Antibody Variants at a Loop Surface of Ribonuclease UK114

A glutamate, set between a proline and a threonine, marked the loop surface of ribonuclease UK114 against which this series of antibody Fv variants was ranked. Every structure and outcome described here was computed, and none rests on a binding measurement.

Target sequence: MSGEVKREVFVETAPKPVGPYSQAVESGCFMFVSGQIPINPETGALEEGGFKESAKRALDNLKAIVEGAGYSMDDIVKVTVYITDISRFSEFNEVYREYFNRPYPARAVVGVAALPLGAPLEVEAVLYTCRRK

Starting Fv: VH: EVQLVQSGAEVKKPGASVKVSCKASGYTSKSFAIHWVRQAPGQGLEWIGYIEPGSGRATYRRKFQGRVTMTADTSTSTVYMELSSLRSEDTAVYYCARVVLPFSPHKDAYWGQGTLVTVSS VL: DVQVTQSPSSLSASVGDRVTITCRSSQSSDNLFNLKMFSWYLHKPGKAPQLLIYEASKRASGVPDRFSGSGSGTDFTLTISSLQPEDFATYYCQQQDNNRLTFGQGTKVEIK

Here is the predicted structure of the unmutated complex.
Amino acid sequence: MSGEVKREVFVETAPKPVGPYSQAVESGCFMFVSGQIPINPETGALEEGGFKESAKRALDNLKAIVEGAGYSMDDIVKVTVYITDISRFSEFNEVYREYFNRPYPARAVVGVAALPLGAPLEVEAVLYTCRRK
Amino acid sequence: EVQLVQSGAEVKKPGASVKVSCKASGYTSKSFAIHWVRQAPGQGLEWIGYIEPGSGRATYRRKFQGRVTMTADTSTSTVYMELSSLRSEDTAVYYCARVVLPFSPHKDAYWGQGTLVTVSS
Amino acid sequence: DVQVTQSPSSLSASVGDRVTITCRSSQSSDNLFNLKMFSWYLHKPGKAPQLLIYEASKRASGVPDRFSGSGSGTDFTLTISSLQPEDFATYYCQQQDNNRLTFGQGTKVEIK
Repeated sequence: MSGEVKREVFVETAPKPVGPYSQAVESGCFMFVSGQIPINPETGALEEGGFKESAKRALDNLKAIVEGAGYSMDDIVKVTVYITDISRFSEFNEVYREYFNRPYPARAVVGVAALPLGAPLEVEAVLYTCRRK
Repeated sequence: EVQLVQSGAEVKKPGASVKVSCKASGYTSKSFAIHWVRQAPGQGLEWIGYIEPGSGRATYRRKFQGRVTMTADTSTSTVYMELSSLRSEDTAVYYCARVVLPFSPHKDAYWGQGTLVTVSS
Repeated sequence: DVQVTQSPSSLSASVGDRVTITCRSSQSSDNLFNLKMFSWYLHKPGKAPQLLIYEASKRASGVPDRFSGSGSGTDFTLTISSLQPEDFATYYCQQQDNNRLTFGQGTKVEIK
């Protein structure tokens, strides 16, 4: 594949990009997934309900991209989570544990002042995509 | 192709309730929010609210809060709008619709044929 | 809540005329994603509303080139470059904010 340095990933089951970014980009042995805010695919709007529903939605959007690209959540090696209310970290963990198996990805959780559209959280991920059997 | 087919016209007395159905066809594996919009005689289009068929969760315009209930039956791909405590000013054509959604590759809108609800003493 | 003011409320025109309808929103439709969730509909008695323009300026499938939309922020315009006999109808703008819809009051376009 001479001349190809990166490949756009797009899946129908995750929120469509509305600006100059991709859902994910694959390059070499890595796939970089754009930050997922809790957009509800039925409405095109942020998930209504509590923080846990938002956390589930953001992780489901991430999962949709990962699986739609032909990979597994087990291929994720790094997760970064941005939360506007860091005191909700334990609630996030209750939801998060249902999406991953051991060994868990490396993870950062960061409190931030604001997120797009007033989202309560955003999740991005990096996958290692080589040596799949 | 997507089609939204609504139940037939209804005549009701003040104080009664009406339940209008909207059956979607042409959707394969995805549920989309269904909005309800009405038009009273000589008036413009008025948004009532929407329902998320997959979750069954509904959102109502404040004016209708407490009088409207929206429900979904995913097994039949049908949503319902029930308006209670009817008044003469609720006489209108009621439409169900799927509008263009943000963050979606689908850029079409689909409207039901409308259901006339007449409230008269 | 979002309020949308549409003008004029009615107008009289002849076939071939250029028609301009405007809407002003109390809340900007622009966001960090620059996604303008603003639409225009045509509505005739006894028929369902028909989408003409979405995302402020994009024509819906099957809509003739004479229909165009423009605008950003709070001010939006529908233009019909050469009015045809089938264009006599009531036109509505619609803003969508977090999946909540607000319609303008409508503009009735009548034959002069």

Binder residues carry the prefix H: or L: for the heavy or light chain, target residues carry none, and numbering is sequential along each chain. Initially, the heavy chain met the loop bearing Glu42 and Thr43, while H:Phe103 and CDR-L1 covered a hydrophobic patch around Val18, Pro116 and Leu117. Each step mutated the best design so far, called the incumbent.

1. L:N99Y replaced a CDR-L3 asparagine that rested against Thr43. Binding was expected to decrease, and the starting design remained the incumbent. The variant could not be placed reliably, perhaps because the ring lacked room beside Thr43.

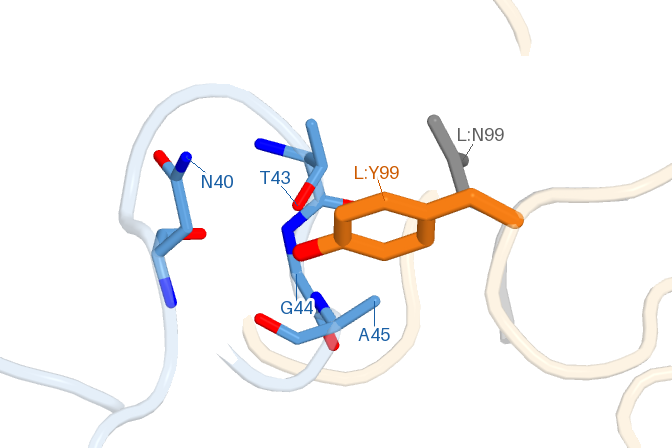
L:N99Y is laid onto the earlier pose near Asn40, Thr43, Gly44 and Ala45, with the old side chain gray, the new one orange and target residues blue. Each close-up shows one of several predicted models, with close polar atoms joined by dashes; the text counts only contacts that most of the models share.

2. H:A33V and L:F33L were introduced together. The CDR-H1 alanine shared a backbone hydrogen bond with Glu42 and touched Thr43, while the CDR-L1 phenylalanine lay against Val18, Tyr21, Pro116 and Leu117. The pair was predicted to destabilize binding and was discarded. No dependable pose emerged; crowding by valine or loss of the aromatic surface could have been responsible.

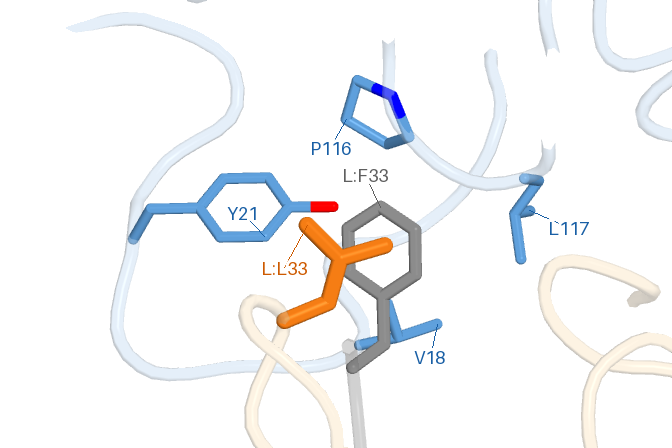
L:F33L is shown with Val18, Tyr21, Pro116 and Leu117.

3. H:G54S altered a CDR-H2 glycine whose backbone hydrogen-bonded to Glu42. Following this mutation, the modelled complex showed greatly improved binding, and the variant became the incumbent. Serine made its own hydrogen bond to Glu42, and pairing a small hydroxyl with the carboxylate probably outweighed a new approach between the like-charged H:Glu52 and Glu47.

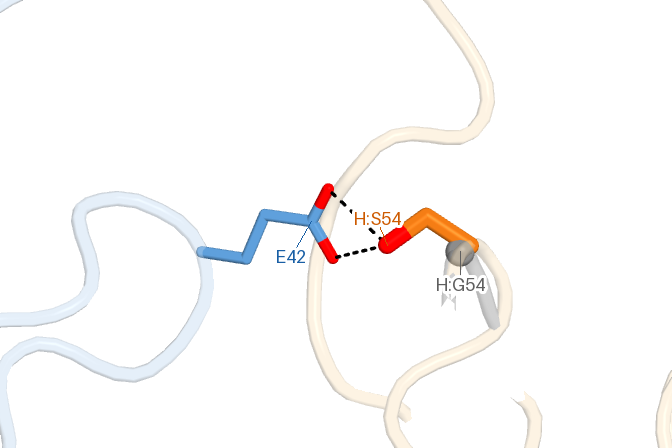
H:G54S is shown with Glu42.

4. H:S31R exchanged a CDR-H1 serine that lay against Glu42. Predicted binding strength seemed level with that of the incumbent, which was retained. Arginine only grazed Glu42 and formed no salt bridge. Elsewhere, H:Lys30 gained a hydrogen bond to the Glu12 backbone and L:Phe33 lost contact with Tyr21, changes that may have cancelled.

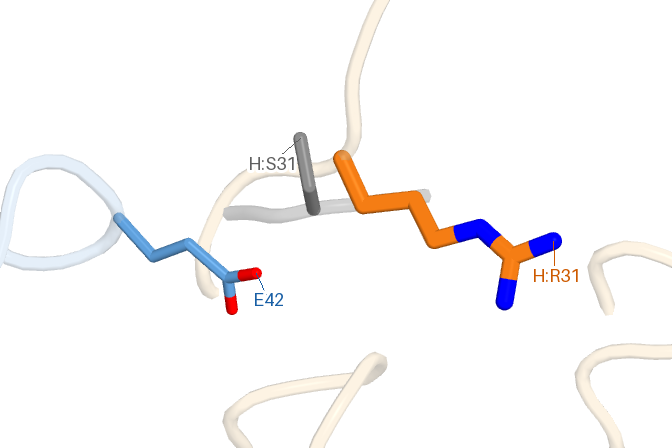
H:S31R is shown with Glu42.

5. H:Y50N and H:S54L replaced CDR-H2 residues that hydrogen-bonded to Glu48 and Glu42, respectively. The variant was expected to bind more weakly and was set aside. H:Asn50 made no lasting contact, while H:Leu54 leaned on Glu42 and bonded to it through the backbone. Loss of either hydroxyl may have outweighed new contacts from H:Glu52 and H:Ser55 to Glu42 and from L:Asn98 to Ala45.

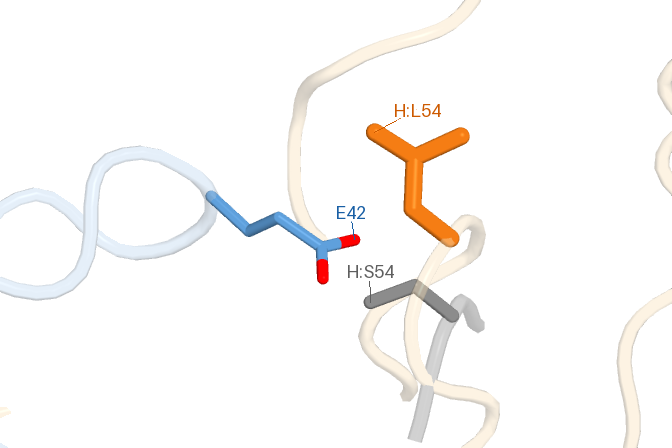
H:S54L is shown with Glu42.

6. H:L101W enlarged a CDR-H3 residue seated against Thr43. Adding it was predicted to make binding much weaker, so the incumbent stood. The pose became uncertain, suggesting that the indole was too bulky to fit against this loop.

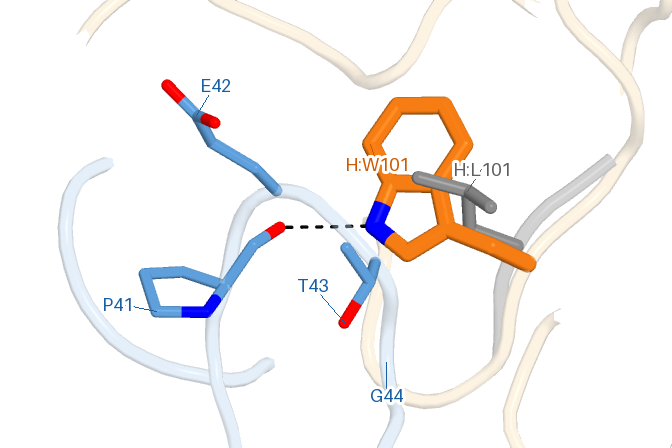
H:L101W is shown with the loop from Pro41 to Gly44.

7. H:L101T put a smaller, polar residue in place of the same leucine on Thr43. Binding was expected to stay about level, and leucine was kept. Threonine preserved the contact and H:Tyr50 also reached Thr43, possibly compensating for the smaller side chain.

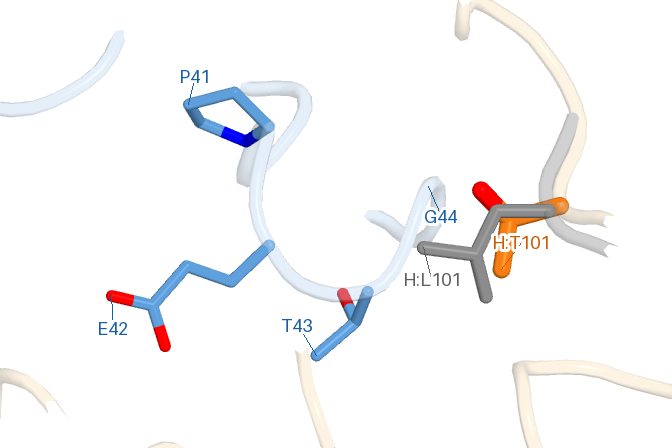
H:L101T is shown with the loop from Pro41 to Gly44.

8. L:K58N removed the charge of a CDR-L2 lysine that had no persistent target contact. The computed verdict was neutral for binding, and the mutation was not carried forward. Asparagine was likewise unengaged, presumably because the position lay too far from the target.

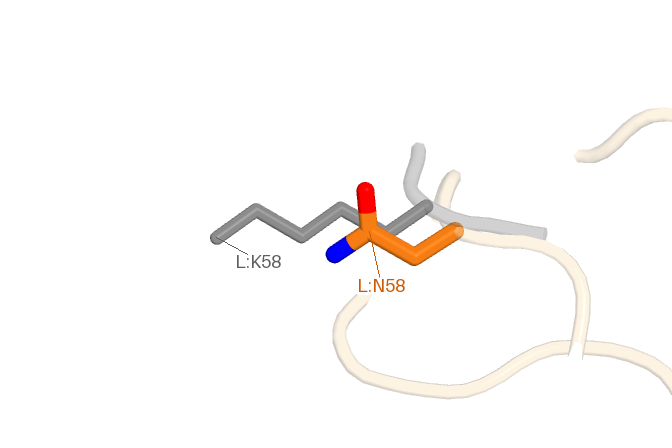
L:K58N is shown with no target residue near enough to draw.

9. H:L101I and H:P105V changed CDR-H3 residues that touched Thr43 and Lys16, respectively. Following these mutations, the modelled complex showed improved binding, and both entered the incumbent. Isoleucine reached Glu42 as well as Thr43, while valine settled against Phe10 and Glu12. Broader packing was a plausible cause, although this step alone could not apportion the credit.

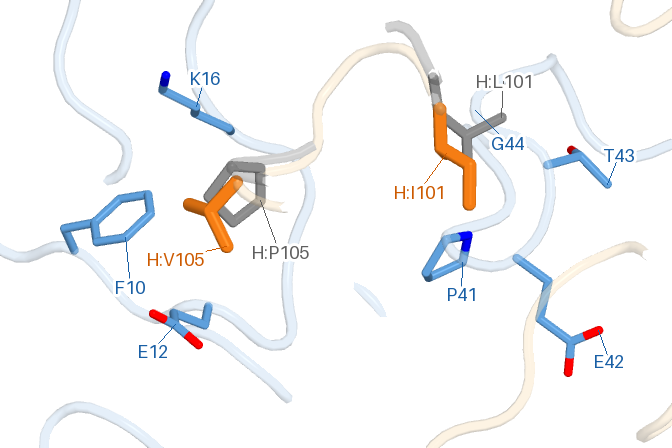
H:L101I and H:P105V are shown with Phe10, Glu12, Lys16, Glu42 and Thr43.

10. H:S104R lengthened a CDR-H3 residue that only brushed Lys16. Predicted binding strength appeared level with that of the incumbent, which stayed. Arginine hydrogen-bonded to the Pro41 backbone, H:Ser31 and H:Ser54 added contacts with Glu42, and H:Phe103 reached Gly44. These additions left the lack of improvement unexplained.

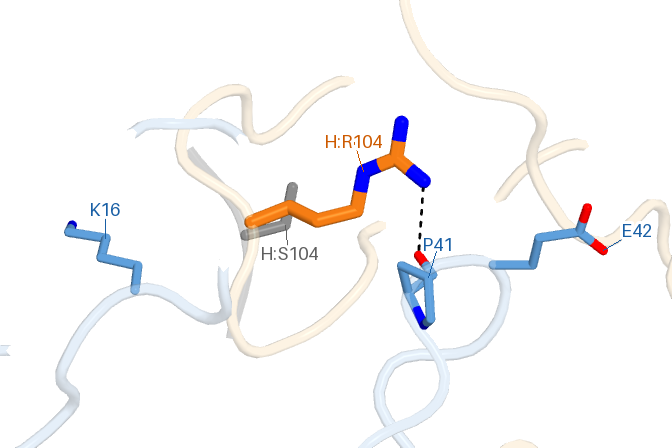
H:S104R is shown with Lys16, Pro41 and Glu42.

11. H:F32Y and H:P102I altered a CDR-H1 phenylalanine at the fringe of Pro41 and Glu42 and a CDR-H3 proline lying on Gly44. The variant was expected to bind more weakly and was dropped. Both new residues kept the old contacts, which therefore offered no explanation. Losing proline may have loosened CDR-H3, but the tyrosine could not be excluded as a cause.

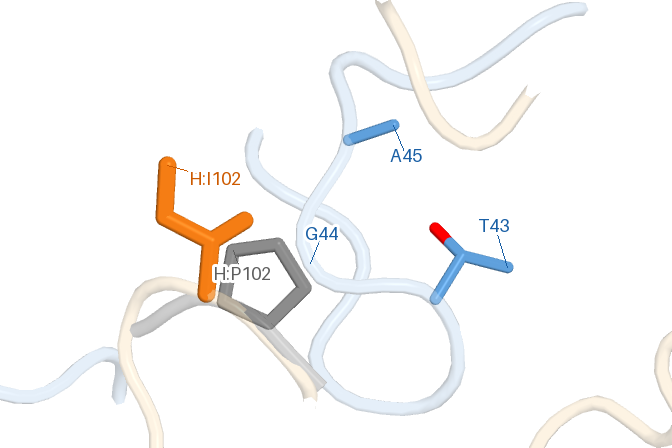
H:P102I is shown with Thr43, Gly44 and Ala45.

12. L:N98S shortened a CDR-L3 residue in marginal contact with Ala45, Leu46 and Glu48. Adding it was predicted to make little difference to binding, and the incumbent was retained. Serine still skimmed Ala45 and Glu48, while the salt bridge from L:Arg100 to Glu48 disappeared, apparently at little cost.

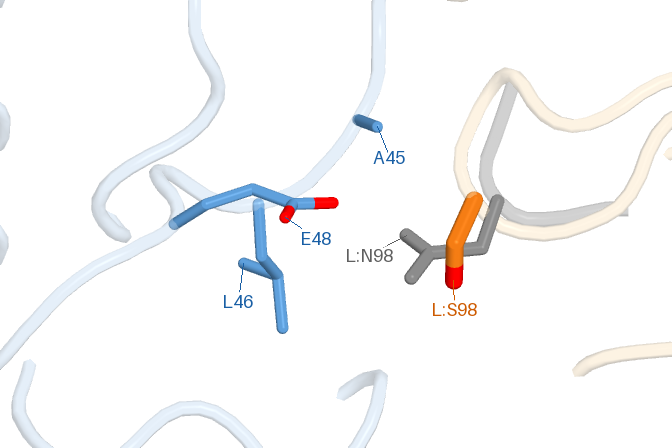
L:N98S is shown with Ala45, Leu46 and Glu48.

13. L:N99L swapped the asparagine against Thr43 for a nonpolar residue of similar size. Binding was expected to decrease sharply, and the mutation was rejected. Leucine touched Thr43 and Ala45, and L:Arg100 lost its salt bridge to Glu48. Since that loss had been tolerated in step 12, removal of the polar amide seemed the likelier cause.

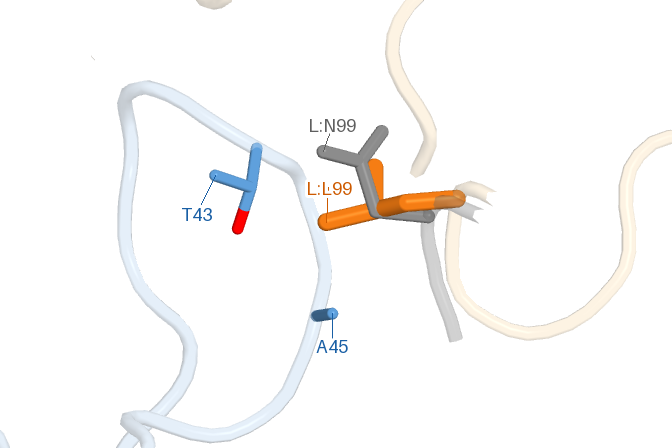
L:N99L is shown with Thr43 and Ala45.

14. H:P53M replaced a CDR-H2 proline that scarcely reached Glu42. The change was computed to be neutral for binding and was not adopted. The methionine backbone hydrogen-bonded to Glu42 and H:Phe103 touched Gly44, but H:Ala33 lost its backbone bond to Glu42, so one bond may simply have been traded for another.

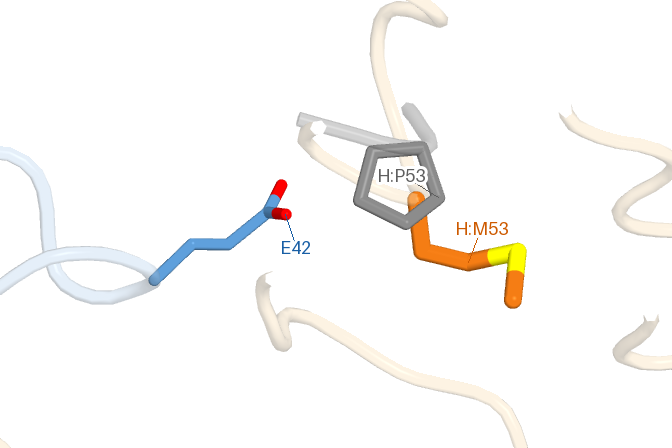
H:P53M is shown with Glu42.

15. L:N98V substituted the asparagine bordering Ala45, Leu46 and Glu48. Following this mutation, the modelled complex showed impaired binding, and the incumbent held. Valine grazed Ala45 and Glu48, and the L:Arg100 salt bridge was lost, just as with serine. Contacts thus did not explain the difference; a branched, nonpolar residue may have suited this loop less well.

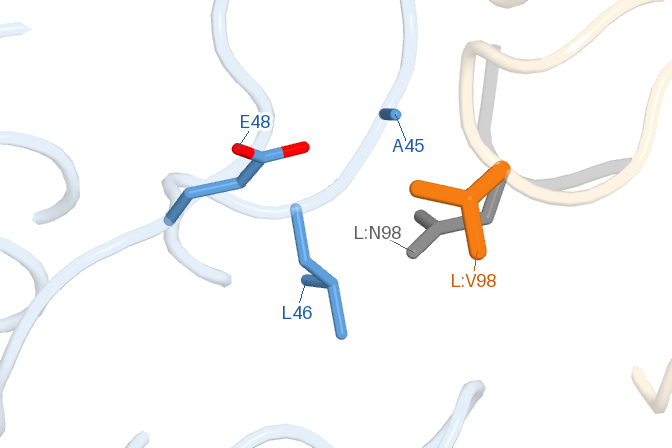
L:N98V is shown with Ala45, Leu46 and Glu48.

16. L:L32F replaced the CDR-L1 leucine resting on Pro116. Predicted binding strength was higher, and the variant became the incumbent. Phenylalanine kept the same partner, and its flat face probably matched the proline ring better, as aromatic side chains often do.

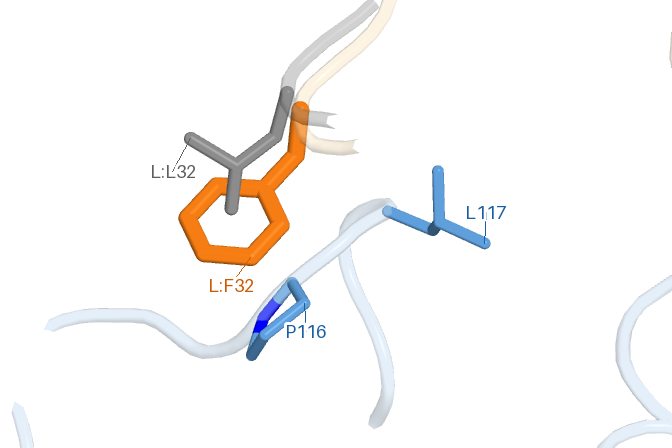
L:L32F is shown with Pro116 and Leu117.

17. H:I101L restored leucine where isoleucine touched Glu42 and Thr43. The variant was expected to bind more weakly, so isoleucine stayed. Leucine contacted only Thr43. This isolated a contribution from H:Ile101, plausibly its reach to Glu42, which threonine had also lacked despite sharing its β-branching.

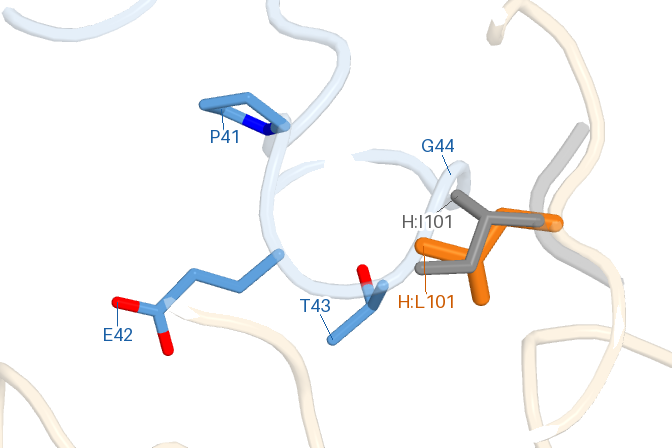
H:I101L is shown with the loop from Pro41 to Gly44.

The best design overall was the incumbent from step 16, carrying H:G54S, H:L101I, H:P105V and L:L32F. It was predicted to bind far better than the starting Fv, and its interface was modelled with confidence.

Final Fv: VH: EVQLVQSGAEVKKPGASVKVSCKASGYTSKSFAIHWVRQAPGQGLEWIGYIEPSSGRATYRRKFQGRVTMTADTSTSTVYMELSSLRSEDTAVYYCARVVIPFSVHKDAYWGQGTLVTVSS VL: DVQVTQSPSSLSASVGDRVTITCRSSQSSDNFFNLKMFSWYLHKPGKAPQLLIYEASKRASGVPDRFSGSGSGTDFTLTISSLQPEDFATYYCQQQDNNRLTFGQGTKVEIK

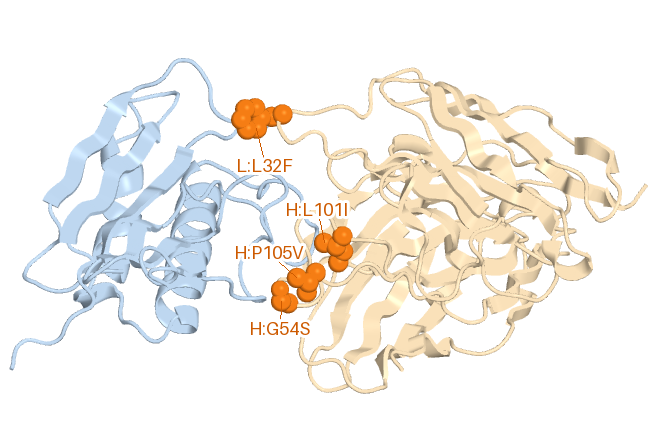
The whole final complex is shown with the target pale blue, the binder pale orange and side chains that differ from the start as orange spheres.

Taken together, the predictions favored a close fit around Glu42 and Thr43: a small hydrogen-bonding side chain at H:54, isoleucine at H:101 and asparagine at L:99. The best design also kept H:Ala33 bonded to the Glu42 backbone, H:Tyr50 bonded to Glu48 and H:Pro102 on Gly44, and it placed H:Val105 against Phe10, Glu12 and Lys16, although none of these positions was varied alone. On the hydrophobic patch, the predictions favored an aromatic ring at L:32 against Pro116. Beside it, L:Phe33 and the unmutated H:Phe103 both covered Val18 and Leu117.

The predictions disfavored tryptophan at H:101, tyrosine or leucine at L:99, and valine at L:98. Arginine at H:31 or H:104 brought no predicted benefit despite the nearby glutamates, suggesting that side-chain shape and a well-placed hydroxyl mattered more on this surface than added positive charge.